# Mutating an antibody Fv against a DUF1828 protein

The target was a DUF1828 domain-containing protein from Weissella confusa: MRFMAEMIRIDTDVLDNTGEAVPLYVYQTVSLLGERVAITDGVYFVEDLLNAKGQSQLSEDDVKRIKQQLKGTPMTFDTRNHALRLKCSVKEADANITLATKVLERLQNATK

The starting Fv, with each chain numbered sequentially: VH: QVQLVQSGGGLVKPGGSLRLSCAASGFTDDDDEYSWIRQAPGKGLEWVSDIRTSGGSAEYADFVKGRLTISRDNVKNSMYLHMNSLRVEDTAVYYCARHDDRSMVWGQGTLVTVSA VL: EIVMTQSPGTLSLSPGETATLSCRASQMVKFNFLAWYQQRRGQAPRLLIYGASIRATDTPDRFRGSGSGTDFILTISRLEPEDFAVYYCQYNTDNTATFGQGTKLEIK

Here is the predicted structure of the unmutated complex.
Amino acid sequence: MRFMAEMIRIDTDVLDNTGEAVPLYVYQTVSLLGERVAITDGVYFVEDLLNAKGQSQLSEDDVKRIKQQLKGTPMTFDTRNHALRLKCSVKEADANITLATKVLERLQNATK
Amino acid sequence: QVQLVQSGGGLVKPGGSLRLSCAASGFTDDDDEYSWIRQAPGKGLEWVSDIRTSGGSAEYADFVKGRLTISRDNVKNSMYLHMNSLRVEDTAVYYCARHDDRSMVWGQGTLVTVSA
Amino acid sequence: EIVMTQSPGTLSLSPGETATLSCRASQMVKFNFLAWYQQRRGQAPRLLIYGASIRATDTPDRFRGSGSGTDFILTISRLEPEDFAVYYCQYNTDNTATFGQGTKLEIK
């Protein structure tokens, strides 16, 4: 996988609340050792959730559910911008795209 | 307003020990990489060690030879360089740095002087 | 062991000019494992370029990294006063990192 300054878009088999495929994006991150990437939803999950609920902000309960579903996974939730992100080596990227897709599916089920 | 604040440097005799500290604030991502990089007076940059905030693995430059150990305390949001068996050639400013997505944040540097 | 050699040692230019800084590896390296750092007098270093050509956050677009084989180049177009500093290249593997000795870019 060769990167320039741009993200690679991957449409998952997870569907949002309007029936559209949820995307993931892959981009190279800073690393002193080895070649590493980030896999992110680009805030898509939270924006879809808020639109489906007619809300302008995440509830404290939804933040708690999101964090609970991420426990034990390498995926993190940025509480400043609400992006989901998983950092890994480039060698592990395909496996972690699969993992991130499964975590997205769990998040959708847990926040309905 | 992310920042790294360093402490713990000073003057020691050869064979002595020090612990350098690097306190992180303003970071919200749990999966980051910390590094120690040093610079002898009037000289260039030299990599010392690296540790990820998740997973726990650490790497060291060959010249370290088991004398320096990097560690982290995620509760205190702090990273440490434990320095033992110090030599005169270890005299340098030691920087901590944290890798974050597409950026790198540096501490202000801590001077370690090893002199008889 | 890979040695990274930078040239020239010192480069004297005026604001508005273009600087070309070279970094040479002692043996073939992977293109994506090279970084460039800036260090202004009295300050900590700053990452400019990683992955040989990817600008770090807040790196101005006048900074451009390129290169192939054993030779890598940092180009700084339209030099600003704050660009007069020392520049280091750095090669990394999965378990080691090595800096070049630096190039000082000074105002003529």

All structures and outcomes here were predicted by computer, and none was tested experimentally.

## VL D94N

In the starting template, VL Asp94 formed a salt bridge with target Lys91. The predicted effect of making it Asn was negative. Asn94 found no steady partner, and VL Asn32 lost its hydrogen bond to target Glu35, suggesting that the charge helped position VL.

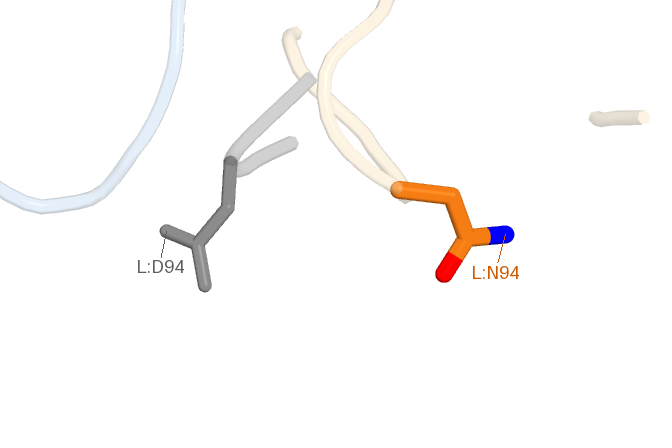
VL D94N, with the old side chain in gray overlaid on the new pose in orange; target residues, blue when drawn, are out of range. Each close-up shows one of several predicted models, with close polar atoms joined by dashes; the text counts only contacts that most of the models share.

## VH D31K and VH R102M

VH Asp31 rested against target Lys87, and VH Arg102 against target Tyr27. The calculation disfavored this mutant. VH Lys31 lay against target Thr76, VH Met102 only grazed target Tyr27 and Val30, and VH Asp29 lost its salt bridge to target Lys87. Repulsion between the lysines was plausible, but either mutation could have been responsible.

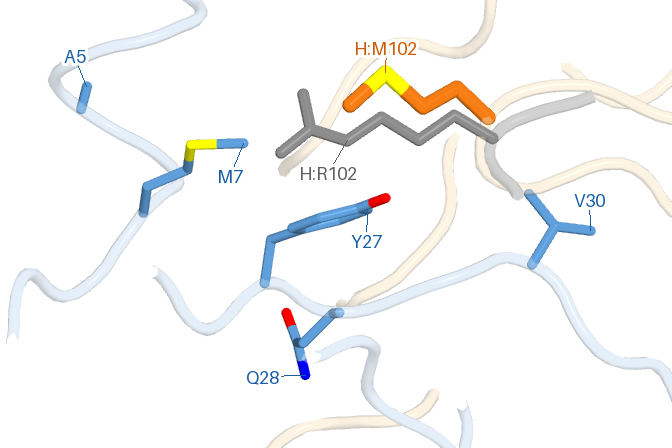
VH R102M near target Tyr27, Gln28 and Val30.

## VH D101Q

VH Asp101 leaned on and hydrogen-bonded to target Tyr27, while its backbone paired with that of target Val30. Gln was disfavored by the calculation. It kept both hydrogen bonds but packed against target Arg85 instead of Tyr27. A shorter, charged side chain may have fitted better.

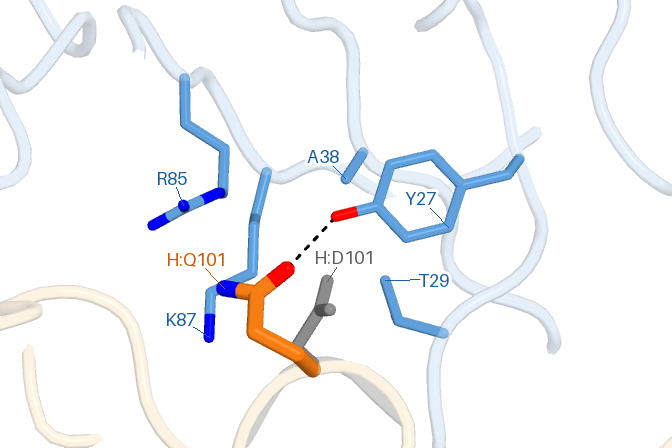
VH D101Q among target Tyr27, Thr29, Arg85 and Lys87.

## VL N32D and VL N92Y

VL Asn32 hydrogen-bonded to target Glu35, while VL Asn92 touched target Leu32 and Leu33 and bonded to the former's backbone. The predicted effect was strongly negative, leaving no reliable binding pose. An acid facing target Glu35 or a bulky ring beside the leucines could have caused this.

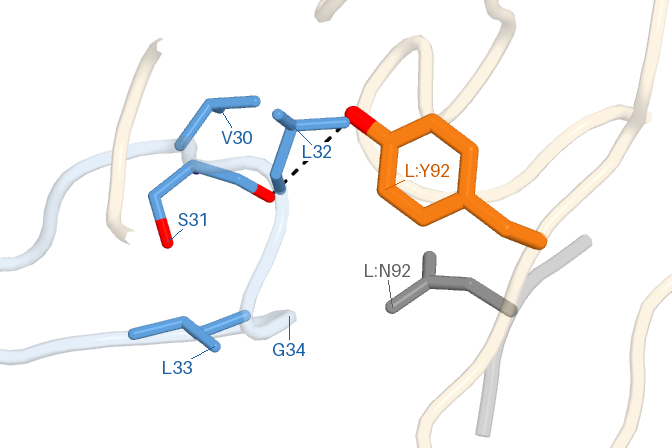
VL N92Y beside the target loop from Val30 to Gly34.

## VL Y50F

Framework residue VL Tyr50 lay along target Gln28, Thr29 and Val30, hydrogen-bonding to the Gln28 backbone. Removing its hydroxyl was neutral in the calculation, so the template kept Tyr. Phe lost the bond but preserved the packing, which suggested that the ring mattered more.

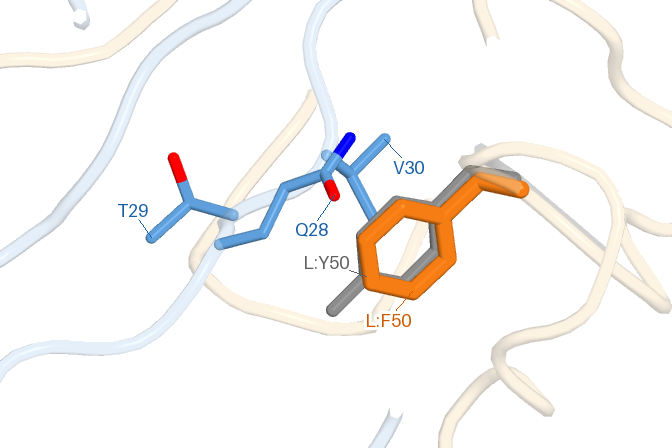
VL Y50F against target Gln28, Thr29 and Val30.

## VH R102N and VL N92L

VH Arg102 contacted target Tyr27, and VL Asn92 met target Leu32 and Leu33. This pair was heavily disfavored by the calculation, and the Fv could not be placed with confidence. Leu could not have reproduced the side-chain hydrogen bond of VL Asn92, though shortening VH Arg102 may also have hurt.

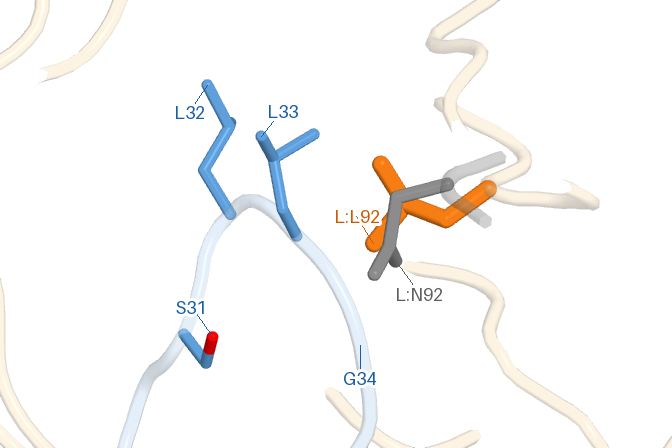
VL N92L, overlaid on the template's pose, near target Ser31 to Gly34.

## VH H99V

In CDR-H3, VH His99 touched target Val30, Ser31 and Leu32 and hydrogen-bonded to the Leu32 backbone. The predicted effect was positive, and this mutant became the template.

VH Val99 touched only target Val30. Elsewhere, VH Asp30 gained a hydrogen bond to target Thr76 and salt bridges to target Arg85 and Lys87, while VH Asp29 lost its bridge to that lysine. The smaller side chain perhaps let acidic CDR-H1 settle better against the target's basic strand.

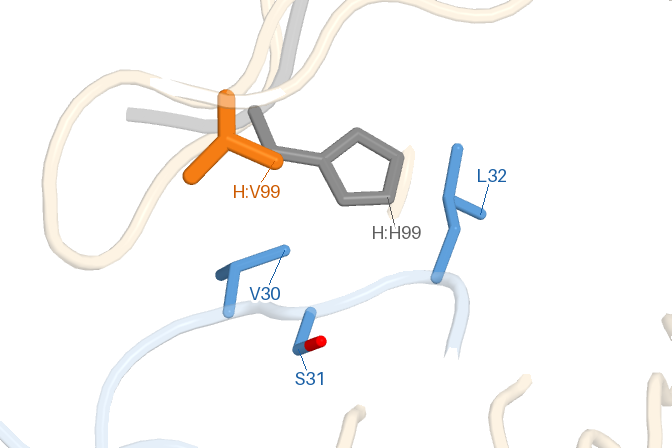
VH H99V beside target Val30, Ser31 and Leu32.

## VL F31N and VL N92R

VL Phe31 had no steady target contact, whereas VL Asn92 touched target Leu32 and Leu33 and bonded to the Leu32 backbone. The calculation favored the pair, and both mutations joined the template.

VL Asn31 also stayed clear of the target, and VL Arg92 lay against target Leu32 without the hydrogen bond. VH Asp50 and Val99 gained contact with that leucine, and VH Met104 with target Val30, although VH Asp30 and Asp32 lost salt bridges to target Lys87. Better enclosure of the hydrophobic loop may have outweighed those losses, but neither mutation was tested alone.

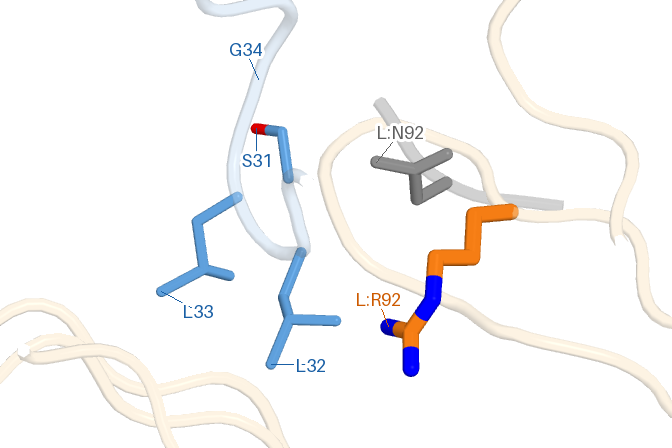
VL N92R alongside target Ser31, Leu32, Leu33 and Gly34.

## VH D101Q and VL A97S

VH Asp101 now touched target Arg85 as well as Tyr27 and Val30, while VL Ala97 had no persistent contact. Together the mutations had a large negative predicted effect. No dependable pose emerged, so contacts could not show which was responsible.

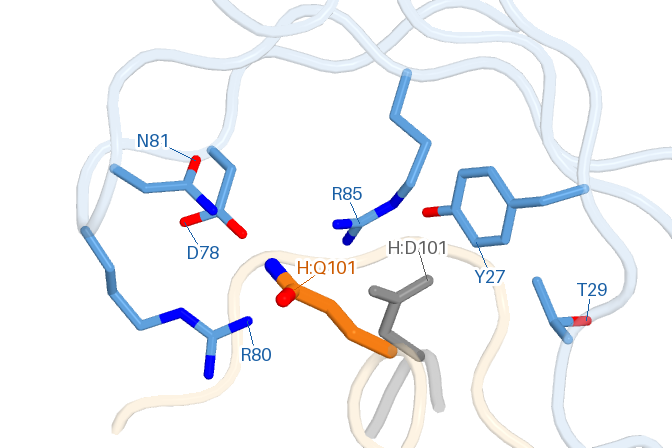
VH D101Q, overlaid on the template's pose, near target Tyr27, Arg80 and Arg85.

## VH D101Q alone

This mutant changed only VH Asp101, the partner of target Tyr27, Val30 and Arg85. It was strongly disfavored by the calculation. Gln kept the backbone pairing and hydrogen-bonded to target Arg85, but lost target Tyr27. A large penalty therefore did not require VL A97S. In both templates, the longer side chain seemed to sit less well against the tyrosine.

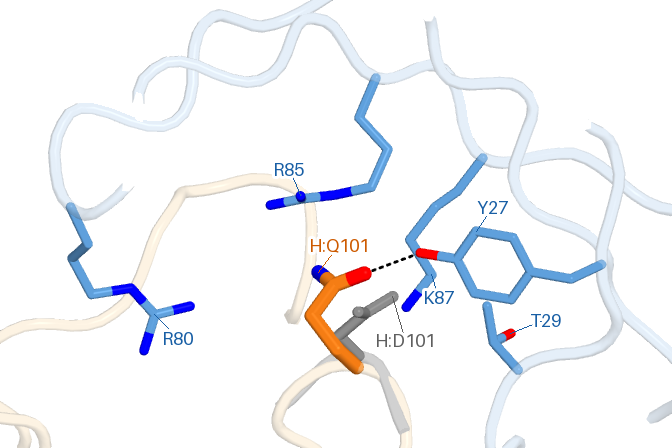
VH D101Q with target Tyr27, Arg80, Arg85 and Lys87.

## VH D100E and VL Y50H

VH Asp100 formed a salt bridge with target Arg80, and VL Tyr50 covered target Gln28 through Val30. The predicted effect came out negative. VH Glu100 kept the bridge, whereas VL His50 reached only target Val30. Reduced packing by the smaller ring was the likelier cause, although the mutations were not separated.

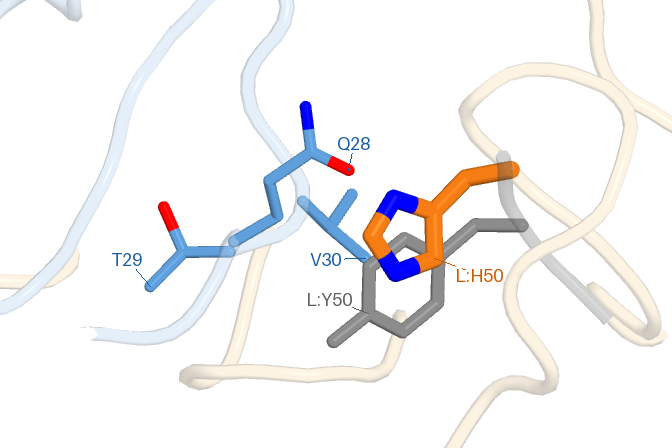
VL Y50H next to target Gln28, Thr29 and Val30.

## VH D100N

Here VH Asp100, paired with target Arg80, became a neutral amide of similar size. The calculation disfavored this by a wide margin. The pose shifted, the salt bridge vanished, and VH Asn100 merely brushed target Leu32. VH Glu33 and Arg52 also lost hydrogen bonds to the target Leu33 backbone. The charge pair had probably anchored the Fv's orientation.

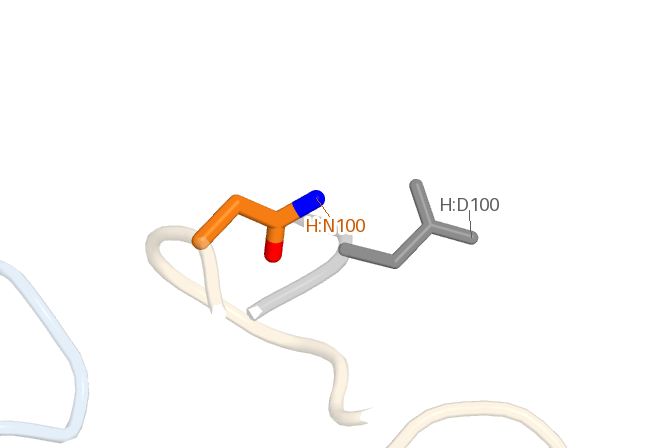
VH D100N, with the template overlaid on the new pose and no target residue in range.

## VL T96S

VL Thr96, in CDR-L3, made no lasting target contact. Ser left the prediction essentially unchanged and was not carried forward. It made no steady contact either, so the missing methyl group apparently mattered little.

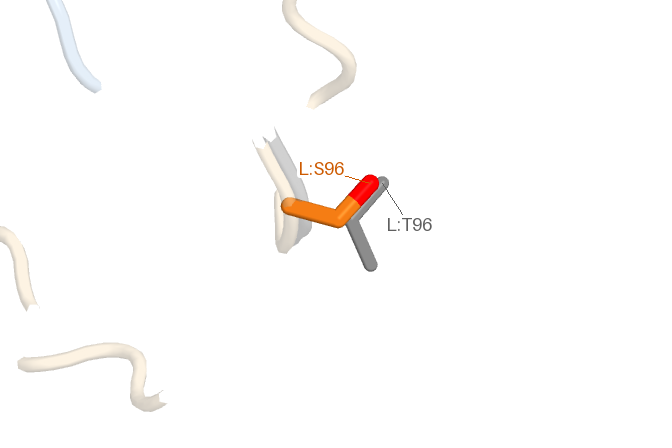
VL T96S, with no target residue near enough to draw.

## VH V99H

VH Val99 sat against target Val30 and Leu32. Restoring the original His had a strongly negative predicted effect, with no trustworthy pose. His had been accommodated in the starting design, so the penalty apparently depended on the adopted VL mutations. VH His99 and VL Arg92 may have competed for room around target Leu32.

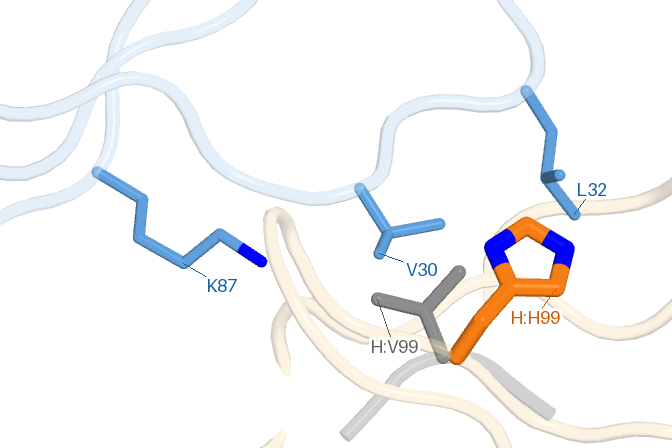
VH V99H, overlaid on the template's pose, near target Val30, Leu32 and Lys87.

## VH D31E

VH Asp31 formed a salt bridge with target Lys87. Lengthening it made no appreciable predicted difference, and the template stayed. VH Glu31 instead made a backbone hydrogen bond with that lysine, which may have offset the lost bridge.

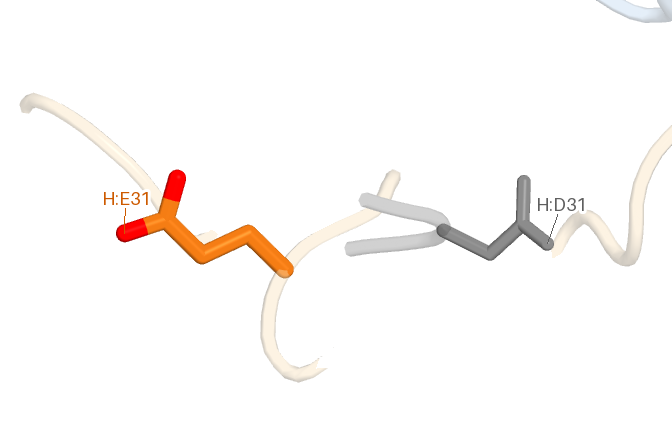
VH D31E, with the template overlaid on the new pose and no target residue close enough to show.

## The final design and what the predictions favored

The best design carried VH H99V, VL F31N and VL N92R: VH: QVQLVQSGGGLVKPGGSLRLSCAASGFTDDDDEYSWIRQAPGKGLEWVSDIRTSGGSAEYADFVKGRLTISRDNVKNSMYLHMNSLRVEDTAVYYCARVDDRSMVWGQGTLVTVSA VL: EIVMTQSPGTLSLSPGETATLSCRASQMVKNNFLAWYQQRRGQAPRLLIYGASIRATDTPDRFRGSGSGTDFILTISRLEPEDFAVYYCQYRTDNTATFGQGTKLEIK

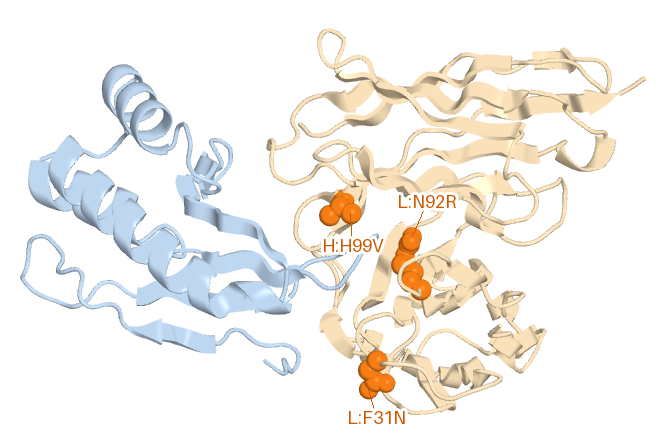
The final complex, with the target pale blue, the Fv pale orange and the mutated side chains as orange spheres.

The modelled interface was only moderately confident. Its center was the target loop from Val30 to Leu33, where the predictions favored a compact hydrophobic residue at VH 99, alongside VH Met104 and VL Arg92, the latter tested only with VL Asn31. At VL 50, either Tyr or Phe covered target Gln28 through Val30.

Around that center, they favored acids: VH Asp100 for target Arg80, short VH Asp101 for target Tyr27, Asp or Glu at VH 31 for target Lys87 and, at least in the starting design, VL Asp94 for target Lys91.

The predictions argued against replacing the acids at VH 100, VH 101 or VL 94 with amides, and against restoring VH His99. VH Lys31, VL Asp32, VL His50, Tyr or Leu at VL 92, and replacements of VH Arg102 also deserved caution, although each was disfavored only as part of a pair.